Student: The target is a helix-turn-helix transcriptional regulator from Streptomycetaceae: MTTTLPAHNLSERDVRLLVHIAAESQTRTIAGDPALGLERAEIDTAVGALLKATGSRTMLQLVAWGAAHGLVTDTAEPCAALAAPRLPPRLRQILTGWVGGRSTPELTADFGISPATMRGYIKDLNTRLGVHSQMQASIAGVLSGQVLLSSIDPSWPAEPFHRTAGSRGRAA

The starting design is a 66-residue minibinder: MAQTYKGMVRQWSDEELILELETFEPGELEEQEEYIMDIVEDDPELKAKMEAVFKEVRERAERRAR

In silico complex, binder last:
């Protein structure tokens, strides 16, 4: 038993909220979770505090941080991306941009491409990863190793921590 | 500037939001709409803004598919 989570400062309650965010839980589901003790009107503020606590600028960077630290693995079930083939470089650049807190229009301008070209890239990216949202794509990009984590933040783990719920290790 | 999704809806232009959302296929867009509309449900101004944004995203996609 040698699996050790990377260090982080989040409380158990904060981790639970992060898991809801990564699962794209509806606000009524979050407000209905008694372990959180959050009213609907408090959720946005609580999420903002979580962004600050993790040093994240965006929701995509937040869930990517969670994935890198092994906190967001079991809730990314739609993400068959662990089996996904290696992505072409441009698609990895898009994932890296999102994980690093850049918006789609910002990346479009940085790459010097048209919005139509960017839409085509993103559709291709989502198809290859088997994901339905940028949030799922960002989690998948981290967990599958498509994103170089040291390029995001040197304080992050160098490689994503795969917390296979311990139970997977026993089956192997 | 750290932004929740509600903060993004509030601060971004309609065109920026449209560009972010245009990448979804129709079924995926429906799921995303349910998610975002839930987030803004308690804010009538943001709800109206996103209703108009999703309407425009669908109209543009429809025109491209022809």
């Amino acid at each position: 038993m040698t699996t050790t989570l990377p260090a982080h400062n989040l409380s158990e309650r904060d981790v639970r909220l992060l898991v809801h965010i990564a699962a794209e839980s509806q606000t009524r589901t979050i407000a209905g979770d008694p372990a959180l003790g959050l009213e609907r009107a408090e959720i946005d503020t609580a999420v903002g505090a979580l962004l600050k606590a993790t040093g994240s600028r965006t929701m995509l960077q937040l869930v990517a941080w969670g994935a890198a630290h092994g906190l967001v693995t079991d809730t990314a079930e739609p993400c068959a991306a662990l089996a996904a083939p290696r992505l072409p470089p441009r698609l990895r650049q898009i994932l890296t941009g999102w994980v690093g807190g850049r918006s789609t229009p910002e990346l479009t301008a940085d790459f010097g491409i048209s919005p139509a070209t960017m839409r085509g890239y993103i559709k291709d990216l989502n198809t290859r990863l088997g994901v339905h949202s940028q949030m799922q794509a960002s989690i998948a990009g981290v967990l599958s190793g498509q994103v170089l984590l040291s390029s995001i933040d040197p304080s992050w783990p160098a490689e994503p921590f795969h917390r296979t719920a311990g139970s997977r290790g026993r089956a192997a | 500037m750290a932004q929740t999704y509600k903060g993004m809806v509030r601060q971004w232009s309609d065109e920026e939001l449209i560009l972010e959302l245009e990448t979804f296929e129709p079924g995926e867009l429906e799921e995303q709409e349910e998610y975002i509309m839930d987030i803004v449900e308690d804010d009538p101004e943001l709800k109206a803004k996103m209703e108009a944004v999703f309407k425009e995203v669908r109209e543009r996609a429809e025109r491209r598919a022809r």

How does it sit?

Tutor: Its N-terminal residues lie against target D44, V47, L51, R57 and M59. Helix 2 covers target T104, P105 and R119, while helix 3 meets target Q26, T27 and R40. All structures and binding outcomes here are computed predictions, with no assay behind them.

Student: With that as the baseline, what does the change E16I do?

Tutor: Binder E16, in helix 2, only grazes target P105. The mutant is predicted to bind far more weakly and has no reliable pose. So faint a contact doesn't explain the drop.

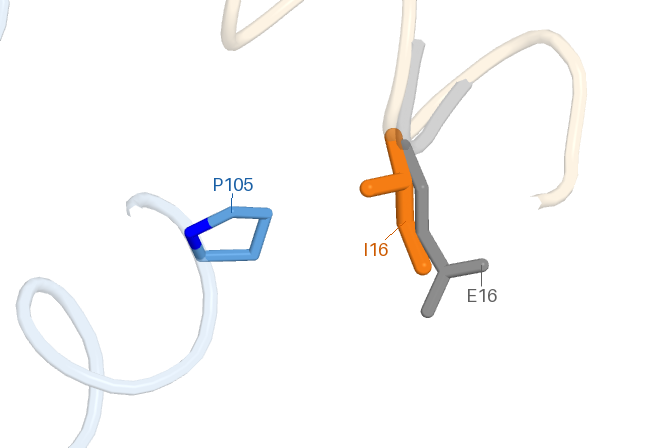
E16I is overlaid near target P105, with the old side chain gray, the new one orange and target residues blue. Throughout, dashed lines are the polar contacts of just the one model drawn; the text counts only contacts that most of the models share.

Student: And T4Y, in the N-terminal loop?

Tutor: The threonine hydrogen-bonds to target D44 and rests against D44 and V47. Computed binding goes down sharply, and the binder's placement becomes uncertain. Tyrosine keeps a hydroxyl, but probably holds it too far out for the same bond.

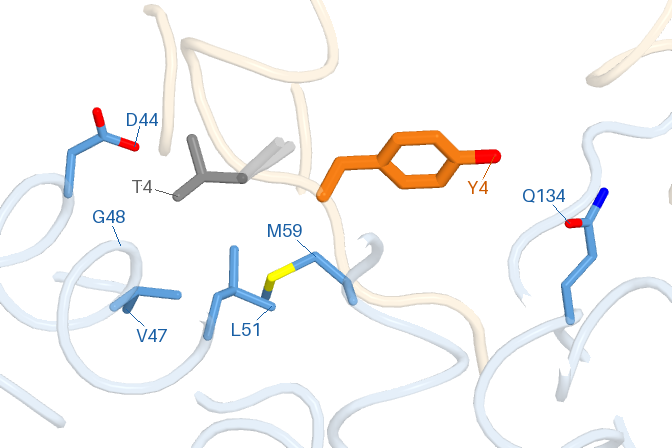
T4Y is overlaid beside target D44, V47 and L51.

Student: Binder E41, in helix 3, forms a salt bridge with target R40. What about E41R?

Tutor: It comes out far behind in the prediction, without a dependable pose. Reversing the charge likely turns attraction to that arginine into repulsion.

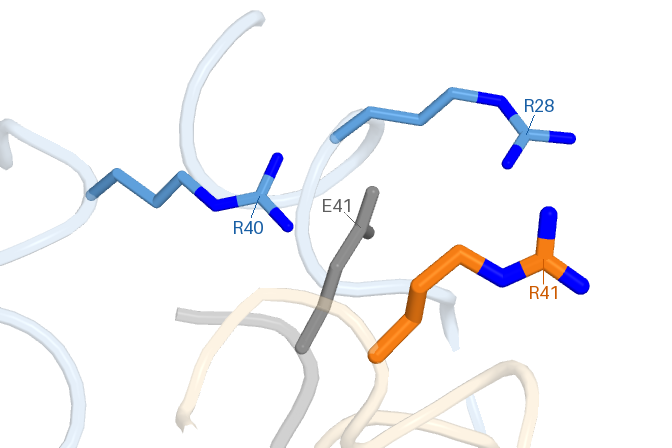
E41R is shown with target R28 and R40.

Student: How does Q3E fare?

Tutor: This loop glutamine makes a backbone-to-backbone hydrogen bond with target R57. By the model, the mutant is much less likely to bind, and no clear pose emerges. Glutamate has the same backbone, so that contact leaves the result unexplained.

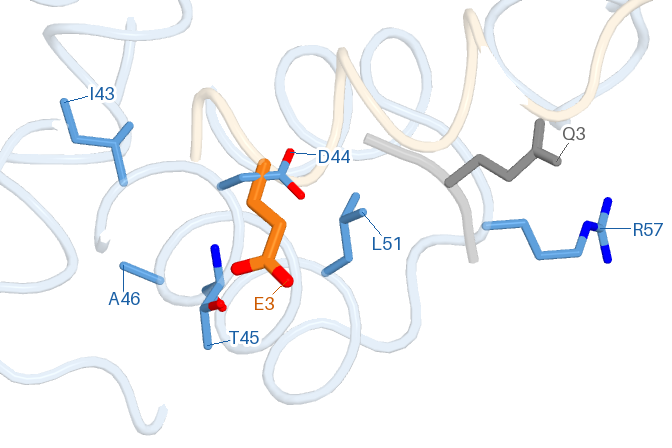
Q3E is overlaid near target D44, L51 and R57.

Student: What about M1Y, at the tip of the chain?

Tutor: The methionine just brushes target R57. This change is predicted to weaken binding greatly. The binder can't be placed with confidence, and the original contact offers no clear reason.

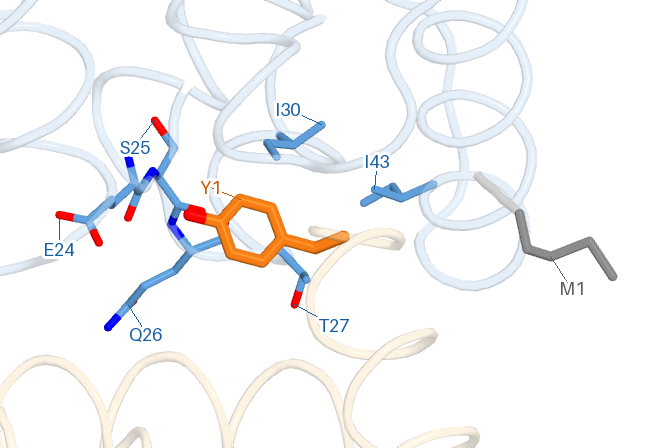
M1Y is overlaid with target E24, Q26 and T27 in view.

Student: What does binder D38 do, and what happens with D38Y?

Tutor: From helix 3 it lies against target Q26 and T27, hydrogen-bonds to T27, and meets target R40 through a salt bridge and a backbone hydrogen bond. With tyrosine, computed binding falls steeply, leaving no trustworthy pose. A bulky neutral ring presumably can't replace a short carboxylate in this polar network.

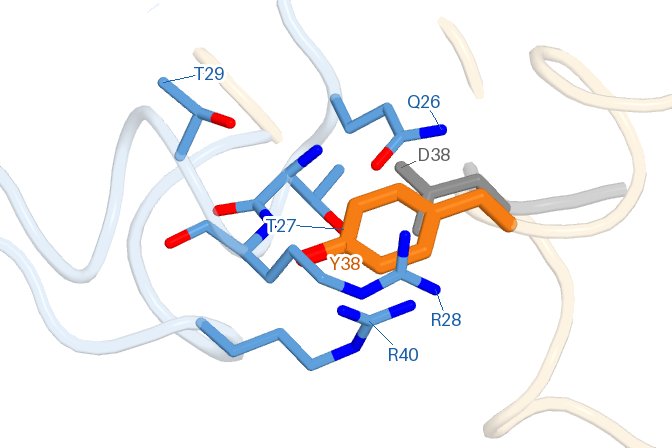
D38Y is overlaid beside target Q26, T27 and R40.

Student: A turn earlier, binder Y35 leans on target E24. How about Y35V?

Tutor: That mutant is predicted to bind much more weakly, and its position is unresolved. Valine may be too short to cover the same surface, and its branching suits helices poorly.

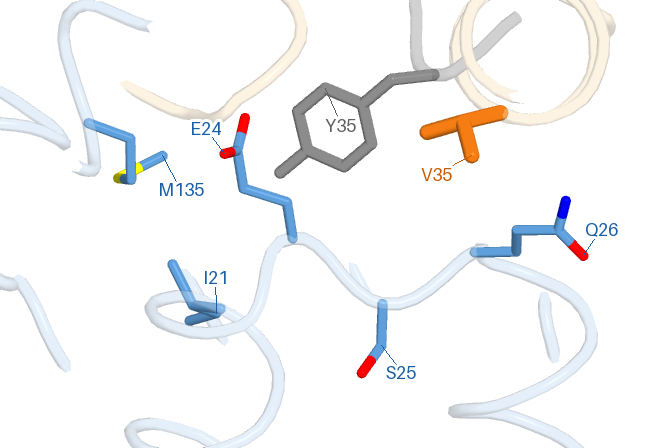
Y35V appears with target E24, S25 and Q26.

Student: Binder Q32, also in helix 3, skims target E24. What does Q32Y do?

Tutor: It comes out ahead in the prediction and becomes the baseline. The tyrosine has no consistent target contact. Elsewhere, binder F24 now packs against target Q134, binder E25 hydrogen-bonds to target N126, and binder E28 meets target S133, while binder E20 loses its packing against target T104. The benefit seems indirect, perhaps from settling the neighbouring loop.

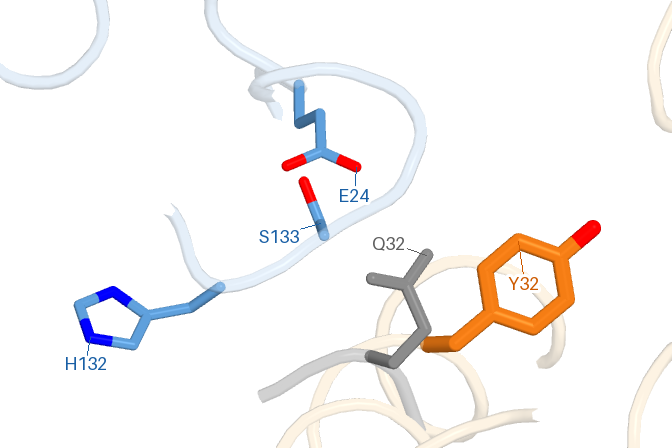
Q32Y is shown with target E24, H132 and S133.

Student: Carrying Q32Y forward, what about T23S?

Tutor: In this baseline, the helix 2 threonine rests on target T104 and R119. Computed binding is about the same, so the baseline stays. Serine keeps only the T104 contact, while binder E28 and D38 gain packing against target H132 and Q26, respectively. These shifts may offset each other.

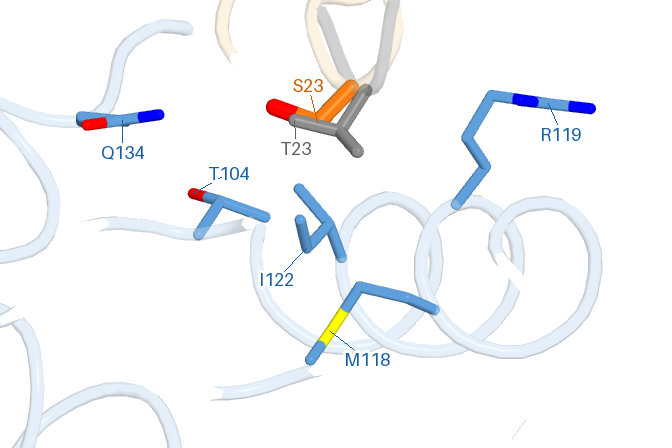
T23S appears among target T104, R119 and I122.

Student: Binder Y5, in helix 1, sits against target M59 and M135. And with Y5E?

Tutor: The mutant is far less likely to bind, by the model, and lacks a convincing pose. The methionines offer a nonpolar surface, which probably suits a ring much better than a charge.

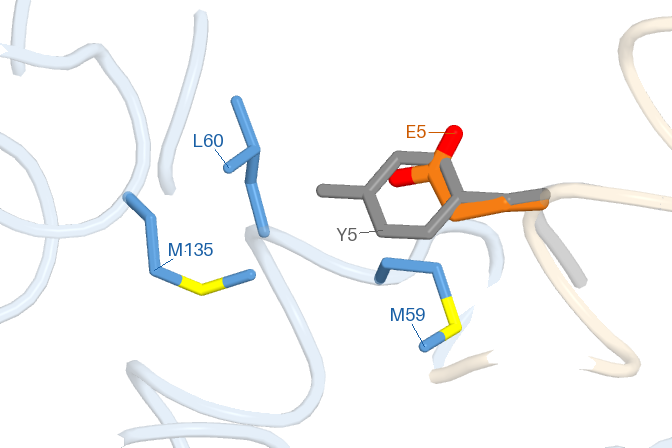
Y5E is overlaid beside target M59, L60 and M135.

Student: What happens with I39G? That helix 3 isoleucine lightly touches target T27 and R40.

Tutor: Computed binding goes down a long way. Glycine still grazes T27, but binder D38 loses a hydrogen bond to it. Flexible glycine may loosen the helix that positions the aspartate.

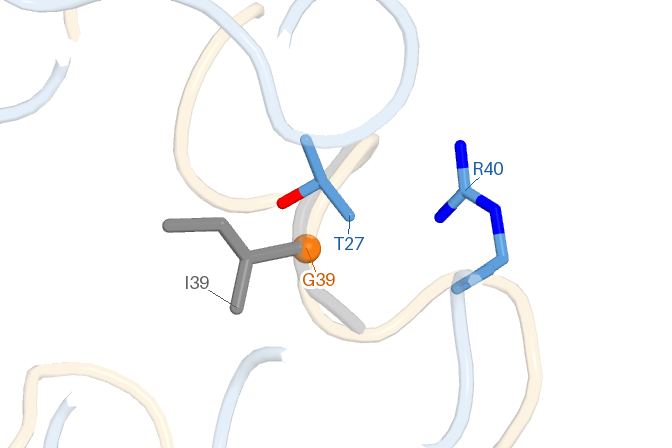
I39G is shown with target T27 and R40.

Student: And E22Q, in helix 2?

Tutor: In the baseline, this glutamate has a backbone hydrogen bond with target R119. The change is predicted to weaken binding severely, with no settled pose. Losing a negative charge beside the arginine is a plausible cause, since the pair forms a salt bridge in the starting design.

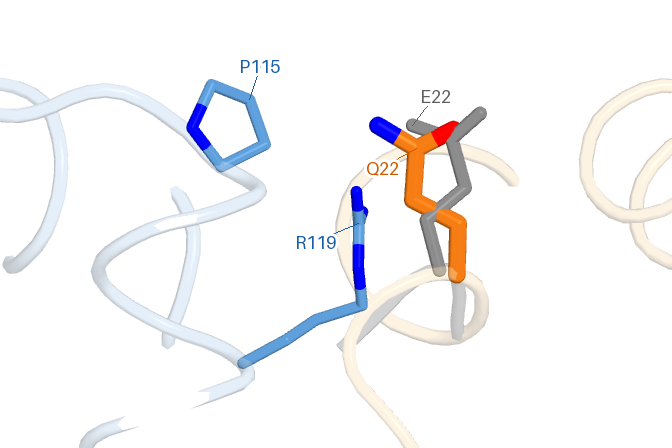
E22Q is overlaid near target P115 and R119.

Student: Back at the tyrosine against target M59 and M135, how does Y5V do?

Tutor: It lands far behind in the prediction and can't be placed reliably. With both valine and glutamate faring poorly, being nonpolar seems insufficient, and the ring's size and reach probably matter.

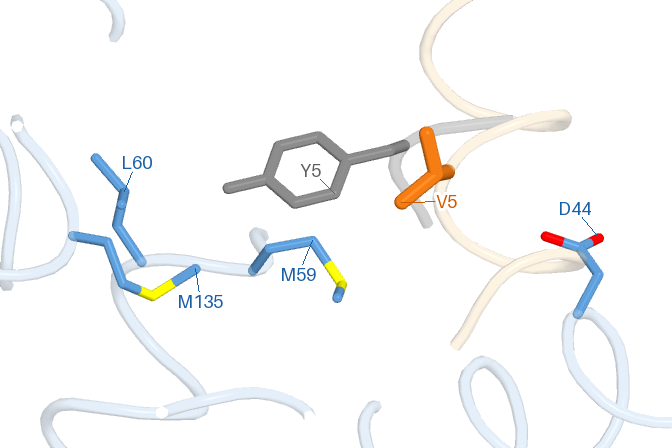
Y5V is overlaid with target D44, M59 and M135.

Student: What about T4H, at the threonine that bonds to target D44 and touches V47?

Tutor: It is predicted to bind far more weakly, with no well-defined pose. Histidine can hydrogen-bond, but like tyrosine it may be the wrong shape here.

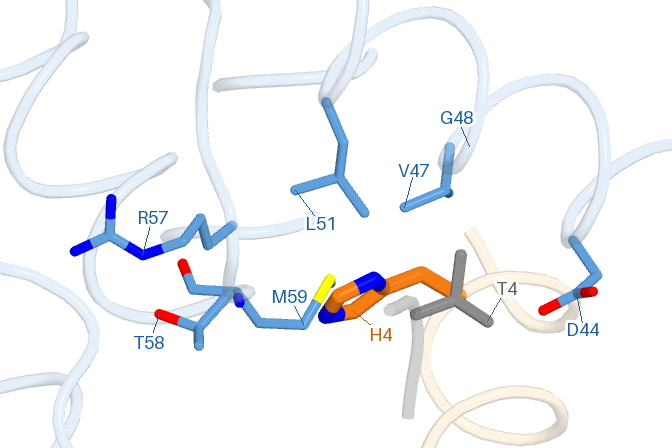
T4H is overlaid near target D44, V47 and G48.

Student: Binder E25, in the loop before helix 3, contacts target K123 and hydrogen-bonds to N126. What does E25P do?

Tutor: The model makes it much less likely to bind and leaves its placement in doubt. Proline removes the carboxylate and restricts the backbone, and either could upset this loop.

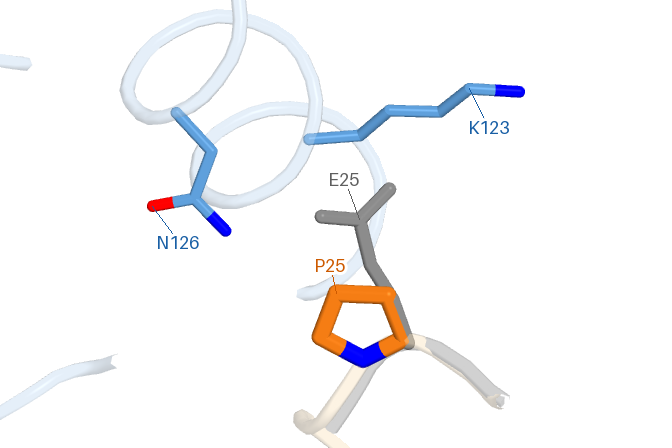
E25P is overlaid beside target K123 and N126.

Student: Binder E31, in helix 3, has no persistent target contact. How about E31R?

Tutor: This mutant is predicted to bind more tightly, so E31R joins Q32Y in the baseline. The arginine forms a salt bridge with target E24 and a backbone hydrogen bond with target Q26. Its length and positive charge likely let it engage an acid that glutamate would repel. Binder W12 and E16 also gain packing against target P105, binder K6 trades packing for a backbone hydrogen bond with target D44, and binder T4 stops packing against target V47.

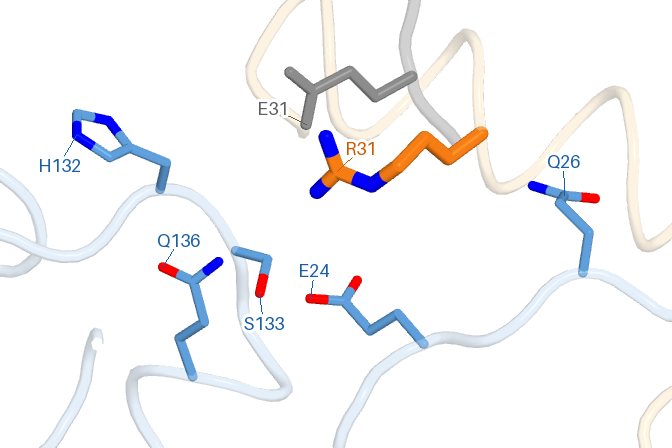
E31R is shown with target E24, Q26 and H132.

Student: On that baseline, what does F24M do? The loop phenylalanine lies against target Q134.

Tutor: The prediction comes out roughly level, and the baseline is kept. Methionine only skims Q134, binder L19 gains contact with target T108, and binder E20 loses its hydrogen bond to the backbone of target T104. The ring appears dispensable, at least with another sizeable nonpolar group in its place.

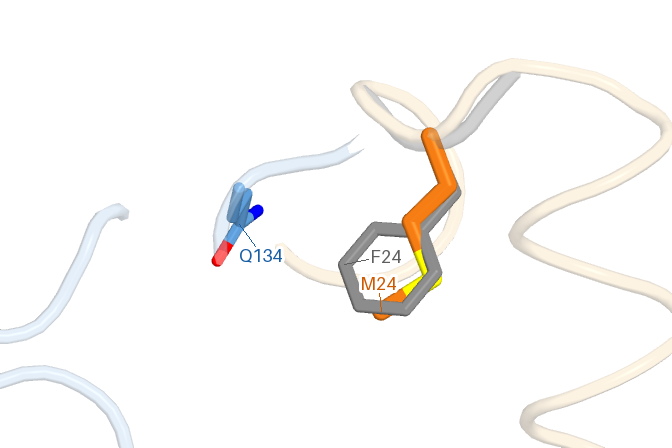
F24M appears beside target Q134.

Student: And T4R? The threonine still touches and hydrogen-bonds to target D44.

Tutor: Computed binding drops heavily, and no credible pose remains. Arginine could in principle pair with aspartate, but taken with tyrosine and histidine, this suggests that a compact fit matters more than charge.

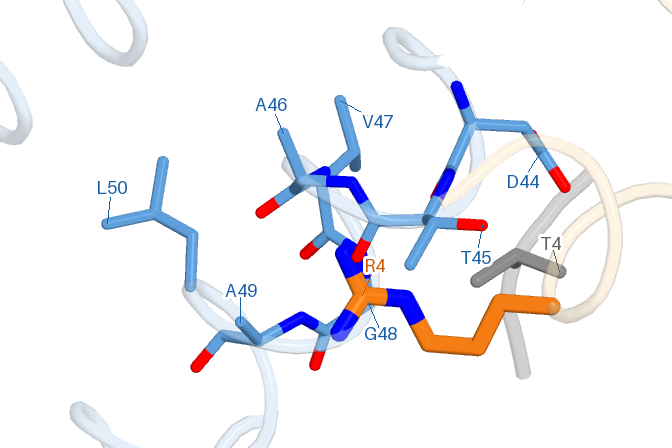
T4R is overlaid near target D44, V47 and G48.

Student: Which design is best overall?

Tutor: Q32Y+E31R, which comes out far ahead of the start in the prediction and has a confidently modelled interface: MAQTYKGMVRQWSDEELILELETFEPGELERYEEYIMDIVEDDPELKAKMEAVFKEVRERAERRAR

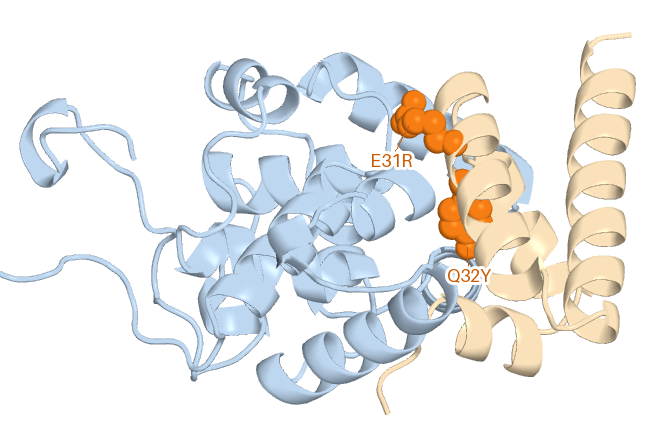
The whole complex shows the target in pale blue and the binder in pale orange, with Q32Y+E31R as orange spheres.

Student: So what does this target want from a binder?

Tutor: At the binder's N-terminal end, the predictions favor a compact hydrogen-bonding T4 against target D44 and an aromatic Y5 against target M59. In helix 2, they favor acidic E22 beside target R119. Binder L19 against target P115 and binder E20 bonded to target T104 and Q134 also carry the modelled interface, though no mutant tests them. Binder position 23 accepts threonine or serine, position 24 accepts phenylalanine or methionine, and E25 offers a polar partner to target N126.

In helix 3, they favor complementary charges, with binder R31 facing target E24 and binder D38 facing target R40, supported by tyrosines at 32 and 35 and isoleucine at 39. They disfavor bulk at binder positions 4 and 38, smaller side chains at 5 and 35, a neutral amide at 22, proline at 25, glycine at 39 and a positive charge at 41. Binder M1, Q3 and E16 also call for caution, because their modest contacts understate how much changing them can cost in predicted binding.